User: Which surface of prefoldin subunit 5 from Dimargaritaceae does this 69-residue minibinder cover?

Target: MADISAQIAKYEAFVTDQLQPDLATVLADRDAVYERIAEYLKLRNNIEILDRQQLTSLKTQVDLGSNFYVQAHVPDTTYVYVNVGQGFHLQMTHAEALEYIARKDTQLQGQADKLSQKANHIKAQIRTVYLALAEIMQLGAGKP

Starting binder: SEAQAEFERKMGHLTRIRDRKTARLARLKKAHAENPDSPRYADLAEQIELTTIAITIAINFMKAVIAAH

In silico complex, binder last:
Amino acid sequence: MADISAQIAKYEAFVTDQLQPDLATVLADRDAVYERIAEYLKLRNNIEILDRQQLTSLKTQVDLGSNFYVQAHVPDTTYVYVNVGQGFHLQMTHAEALEYIARKDTQLQGQADKLSQKANHIKAQIRTVYLALAEIMQLGAGKP
Amino acid sequence: SEAQAEFERKMGHLTRIRDRKTARLARLKKAHAENPDSPRYADLAEQIELTTIAITIAINFMKAVIAAH
């Protein structure tokens, strides 16, 4: 006569202490990827506004930190500067920047998809644990 | 009696599991309702489903322990 309540406690501890924290980590990592995607989307939208409205100059606010902003005037919008990593910014035309953003979006969407697959596997493990527990109860209860 | 003590240990264990999962379910439902545009929306819905299954399992085990006592 196995102690079924102790067996349930072991499976619940595995879910609570390992699978759920692992899932939380994967989802947090995916959130960070989605935040990067959103940053590129903002840049793309701003470039498309400049192109669509044929804006060759603009005024904007520059965040200096600590909720402190100054007005800036951009006298020429022919080029943009894109952060490409490691603190480097590259000067690009609007067409070059839009292509770079498209390639980066594809890369980041791929990373998010892999994290979603990993999250789905962890959720499937949790479901498998609960199906196994339900089957154990059915076998103990259901056979004459 | 030993039978009564074992019954109480089993019921206490299952009650704690049910209560922890019920508290988690409430938190998940709140987060899900408050964040309809979150990339986590479907993930929260699935976690709600899994937590509901866990509560159902705990309650069914409690019923079996009562019936066997």

Expert: It covers helical stretches near both ends of the target chain. Binder helix 1 runs from target S5 to Q20, while helix 2 lies across target L23 to D31 and K123 to M137. All structures and binding outcomes here are computed, not measured.

User: The first round is F61K. Binder F61 rests against target I4, I8 and M137. Is predicted binding enhanced?

Expert: No, it is greatly diminished. No reliable bound arrangement emerges, possibly because lysine brings a charge to a nonpolar patch.

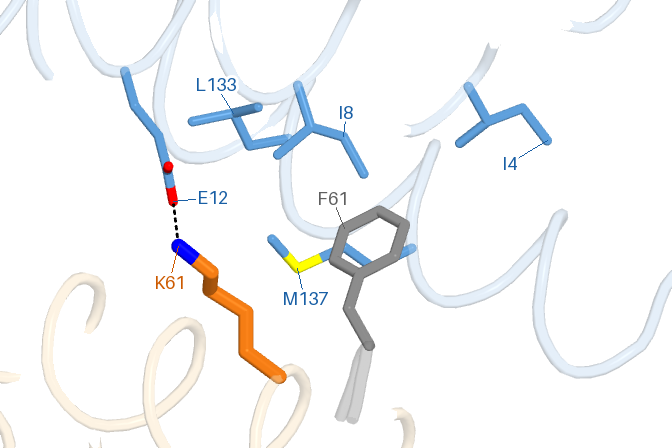
F61K near target I4, I8 and M137, with the old side chain gray, the new one orange and target residues blue. In every panel, a dashed line is a polar contact in that particular model; only those that persist from model to model count as bonds in the text.

User: Binder K21 forms a salt bridge with target E12 and hydrogen bonds to target T16 and Y130. Which way does modelled binding move with K21N?

Expert: Upward, so this becomes the incumbent, the design that subsequent mutations build on. N21 has just a hydrogen bond to target E12. Binder F61 gains target S5, while binder L14 loses target I8. These contacts don't readily explain the gain.

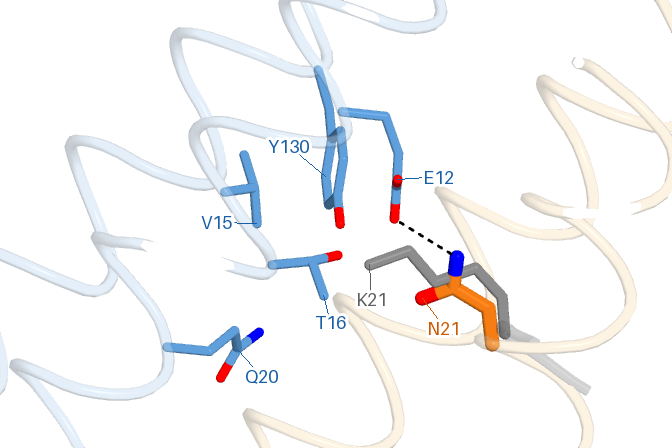
K21N with target E12, T16 and Y130.

User: Binder D43 touches target L27 and forms salt bridges with target R30 and K123. Does D43N give better predicted affinity than the incumbent?

Expert: No, far poorer, and the binder's placement becomes uncertain. Asparagine is similar in size but neutral, so the negative charge probably matters.

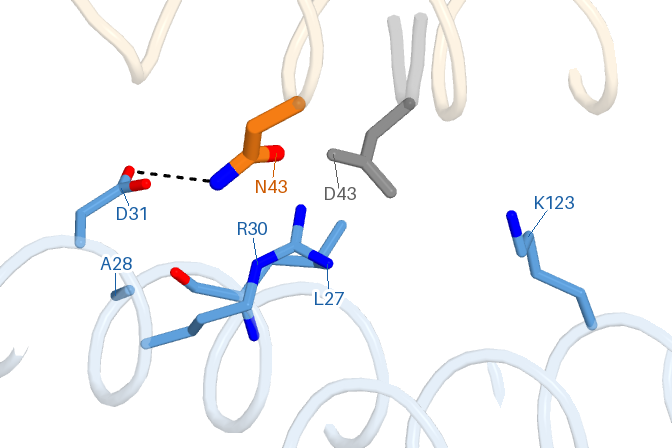
D43N with target L27, R30 and K123.

User: Binder R20 pairs with target E12. Is R20N expected to increase affinity?

Expert: No, a decrease is expected. N20 makes no lasting target contact, presumably lacking the reach and charge for that salt bridge.

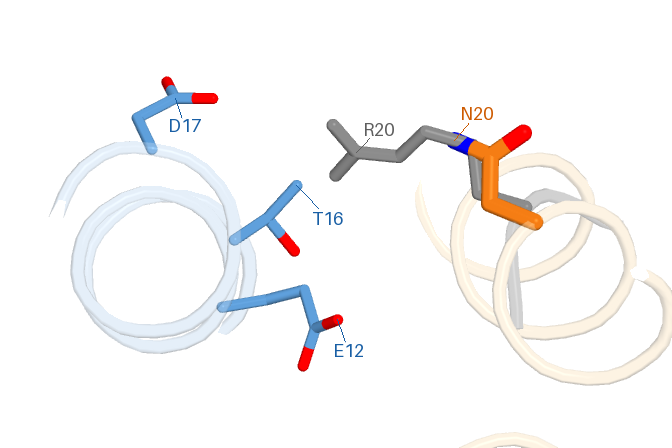
R20N with target E12 and T16.

User: Binder L50 nestles among target K123, I126 and R127. Is computed binding impaired by L50S?

Expert: Yes, severely. No dependable complex is predicted; small, polar serine likely cannot replace leucine's nonpolar packing.

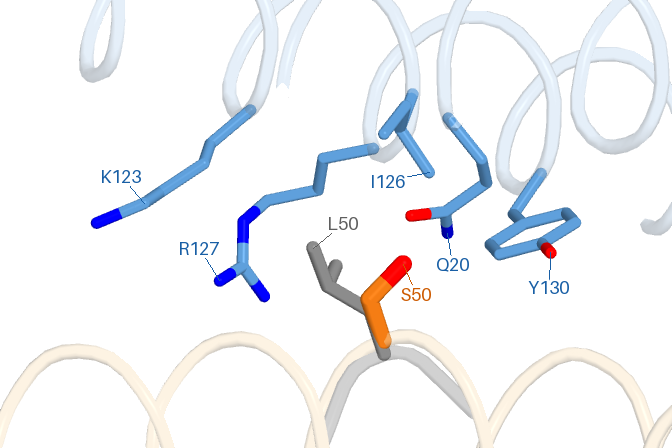
L50S laid onto the earlier design's pose, with target K123, I126 and R127.

User: Binder A54 touches target Y130. Does A54M enhance predicted binding?

Expert: Yes, and it joins K21N in the incumbent. M54 reaches target E12, Y130 and L133, and binder I57 gains target A134. The longer, flexible side chain seems to fill space that alanine leaves empty.

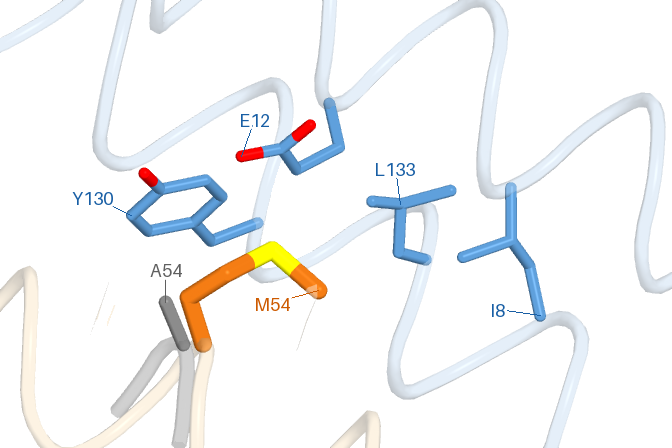
A54M with target E12, Y130 and L133.

User: Binder L50 now sits against target I126, R127 and Y130. Where does L50Q take modelled binding?

Expert: Sharply downward. Q50 contacts only target Y130, through packing and a backbone hydrogen bond. Binder I57 gains target M137, but binder P39, Q47 and E49 each lose a contact. A polar amide apparently suits this site poorly.

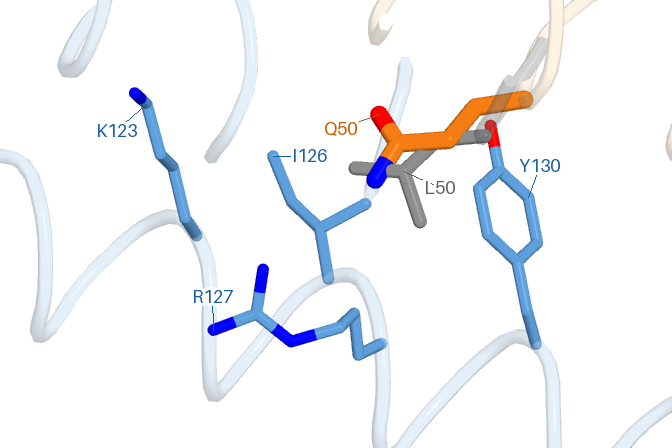
L50Q with target I126, R127 and Y130.

User: Binder H13 lies against target A9. Does H13Y beat the incumbent's predicted affinity?

Expert: No, it is poorer. Tyrosine touches target S5 and A6 as well as A9, so the contacts leave the decline unexplained.

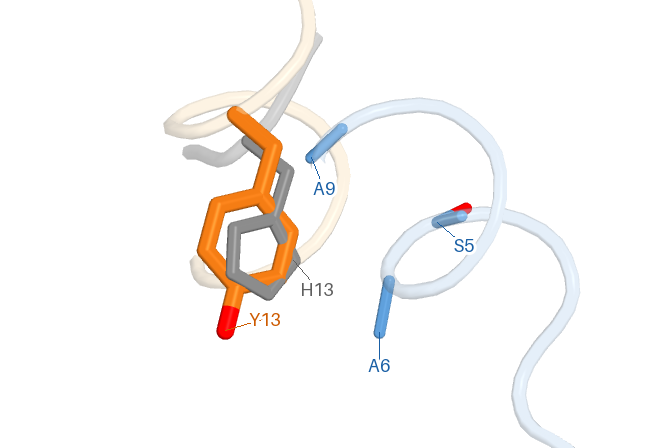
H13Y with target S5, A6 and A9.

User: Binder R40 leans on target L27 and forms a salt bridge with target D31. Should we expect R40E to raise affinity?

Expert: No, a large decrease is expected. E40 pairs with target R30 instead, binder P39 loses its backbone hydrogen bond to that arginine, and binder I57 loses target A134. Repulsion from target D31 may contribute.

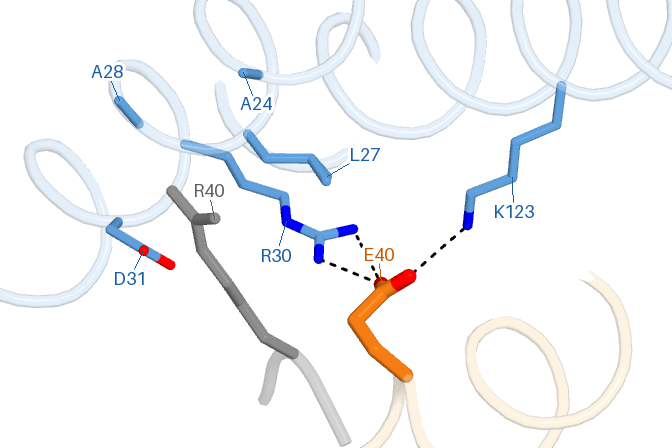
R40E with target L27, R30 and D31.

User: Binder I53 packs against target Y130. Does I53S impair predicted binding?

Expert: Yes, greatly. Serine only grazes the ring, and binder P39 and I57 lose the same contacts as in the previous round. Nonpolar cover for this tyrosine appears important.

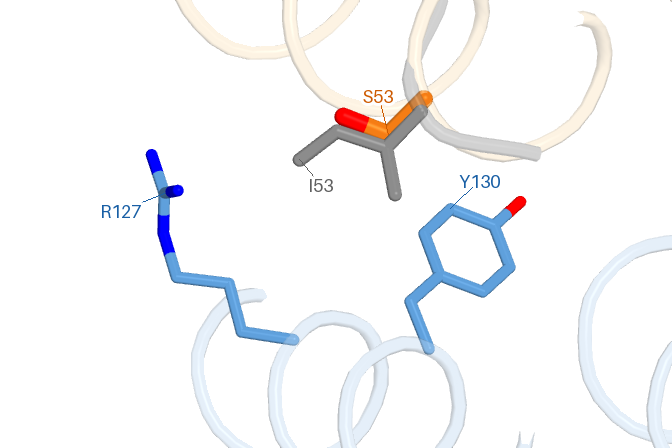
I53S with target R127 and Y130.

User: Binder E46 makes salt bridges to target K123 and R127. Is modelled binding enhanced by E46K?

Expert: No, it is much diminished. The binder sits differently, with K46 paired to target D22. The two basic former partners probably repel lysine.

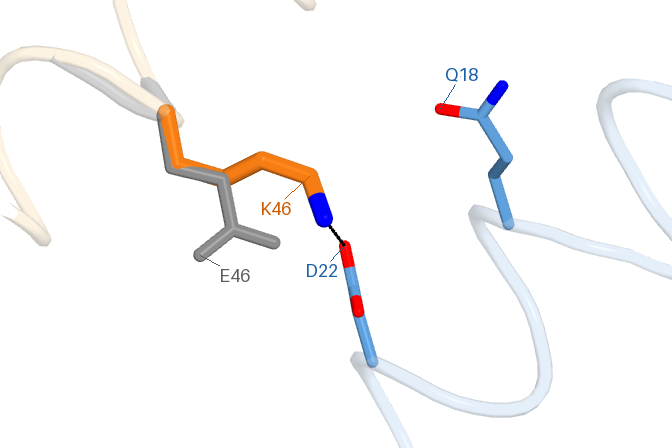
E46K with target Q18 and D22, the old binder laid onto the new pose.

User: Binder K10 touches target S5. Which direction does predicted binding move with K10D?

Expert: It stays about flat, so the incumbent keeps lysine. Aspartate retains the contact and adds a hydrogen bond to target S5, perhaps worth little in competition with water.

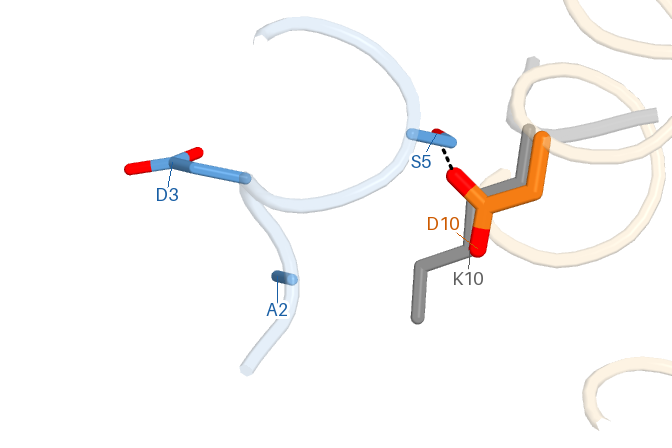
K10D with target D3 and S5.

User: Binder F61 contacts target I4, I8 and M137 in the incumbent. Does F61I offer better computed affinity?

Expert: No, poorer. Isoleucine meets target Q7 and I136 instead, and binder P39 loses its hydrogen bond to target R30. The branched side chain may shift how the helix settles.

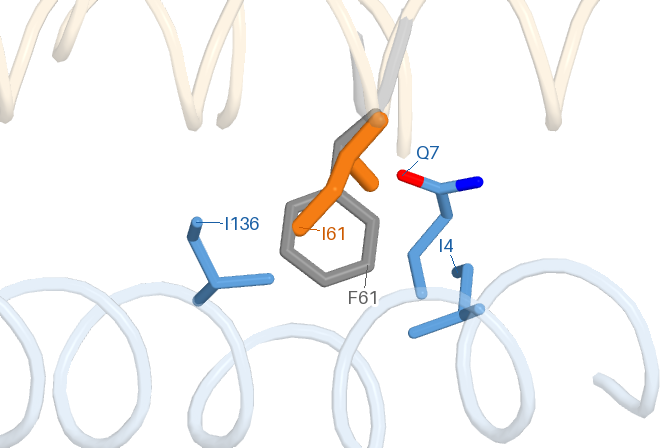
F61I with target I4, Q7 and I136, the old binder laid onto the new pose.

User: Binder I17 fits against target I8, A9 and E12. Is I17R expected to increase affinity?

Expert: No, a steep decrease is expected, with no trustworthy placement of the binder. Despite the nearby glutamate, long, charged arginine probably fits this partly nonpolar spot badly.

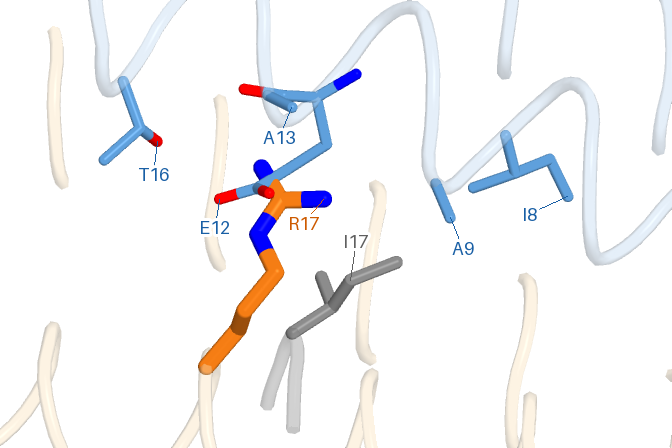
I17R laid onto the earlier design's pose, with target I8, A9 and E12.

User: Binder R20 has its salt bridge to target E12 and also touches target T16. Is predicted binding impaired by R20T?

Expert: Yes, it is. Like asparagine, threonine holds no consistent target contact, which again suggests that the salt bridge is useful.

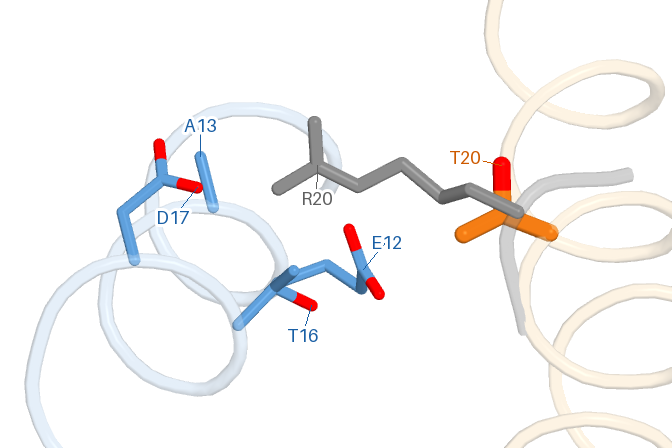
R20T with target E12 and T16.

User: L50V changes the binder leucine lying against target I126, R127 and Y130. Does it enhance computed binding?

Expert: No, it diminishes it greatly. Valine merely brushes target I126, and binder P39 and I57 each lose a contact. Alongside the serine and glutamine results, this suggests the site needs both reach and nonpolar character.

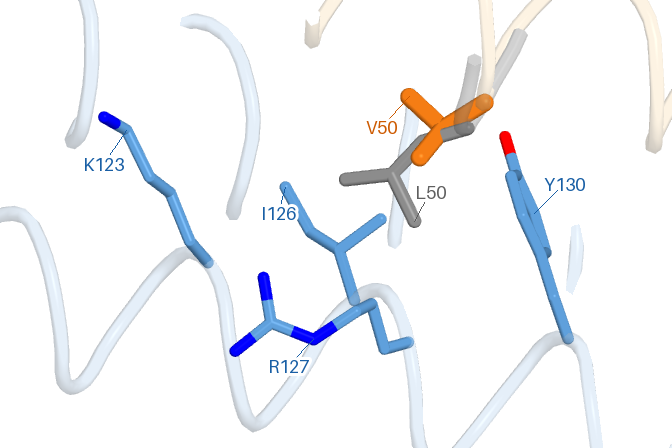
L50V with target I126, R127 and Y130.

User: Binder R16 only skims target A9. Which way does R16K move predicted binding?

Expert: Essentially nowhere, and arginine stays. Lysine makes no persistent target contact, but there is probably little to lose here.

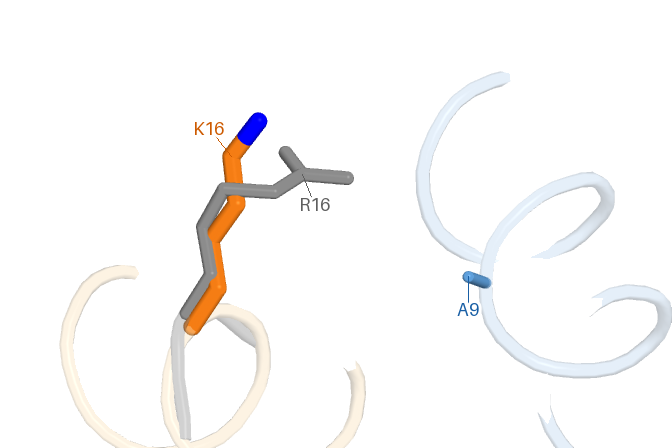
R16K with target A9.

User: Binder E49 forms a salt bridge with target R127. Does E49R give better modelled affinity than the incumbent?

Expert: No, about equal, so glutamate stays. The binder adopts another pose, with R49 hydrogen bonding to the backbone of target H121. That rearrangement may offset the lost bridge.

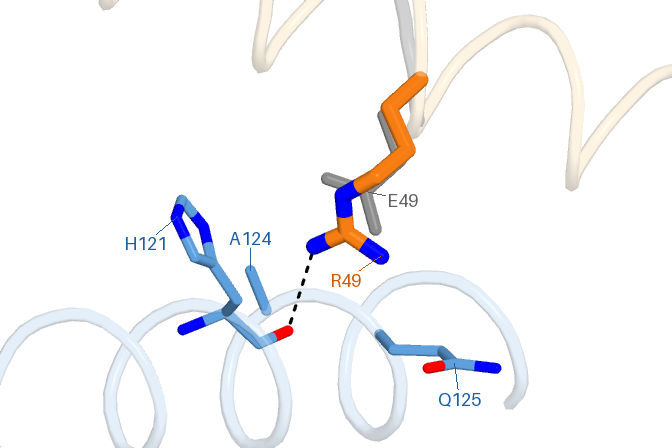
E49R with target H121, A124 and Q125, the old binder laid onto the new pose.

User: F61A removes the binder ring that meets target I4, I8 and M137. Is an increase in affinity expected?

Expert: Yes, an increase is expected, and the mutation is kept. A61 touches only target M137, while binder L14 gains target S5. Alanine may let the helices settle more comfortably, without phenylalanine's bulk, isoleucine's branching or lysine's charge.

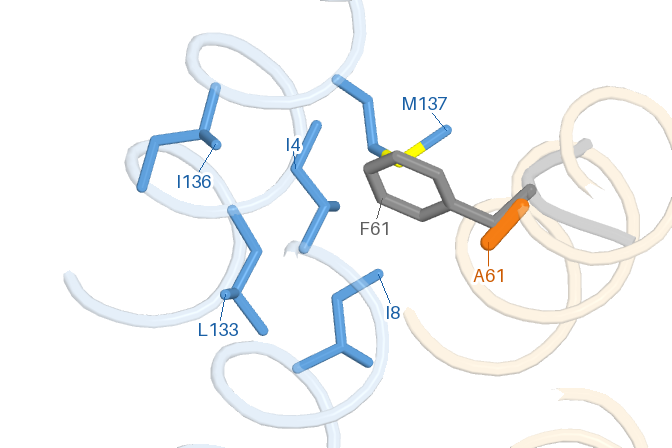
F61A with target I4, I8 and M137.

User: Which design is best overall?

Expert: The one carrying K21N, A54M and F61A. It is predicted to bind far better than the start, and its interface is modelled with confidence.

Final binder: SEAQAEFERKMGHLTRIRDRNTARLARLKKAHAENPDSPRYADLAEQIELTTIMITIAINAMKAVIAAH

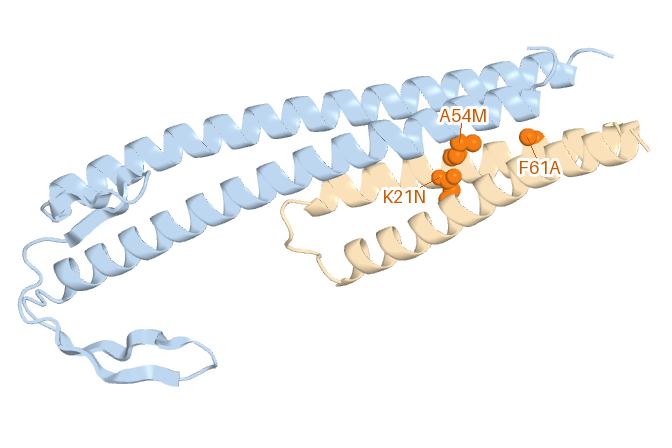
The final complex, with the target pale blue, the binder pale orange and the side chains from K21N, A54M and F61A as orange spheres.

User: What does this target want from a binder?

Expert: The predictions favor a nonpolar core on binder helix 2: leucine at 50 against target I126, R127 and Y130, isoleucine at 53 on target Y130, and methionine at 54 reaching target L133. On helix 1, they favor isoleucine at 17 against target I8 and A9.

Around that core they favor complementary charges: binder D43 and E46 facing the target's R30, K123 and R127 cluster, binder R40 facing target D31, and binder R20 facing target E12. Smaller residues are preferred at two binder positions, asparagine at 21 and alanine at 61, while 10, 16 and 49 each tolerate the one substitution tried.

The predictions argue against neutralizing binder positions 20 or 43, reversing the charge at 40 or 46, and placing shorter or polar side chains at 50 or 53. They also disfavor arginine at 17, lysine or isoleucine at 61, and tyrosine at 13, where touching more of the target comes with weaker predicted binding.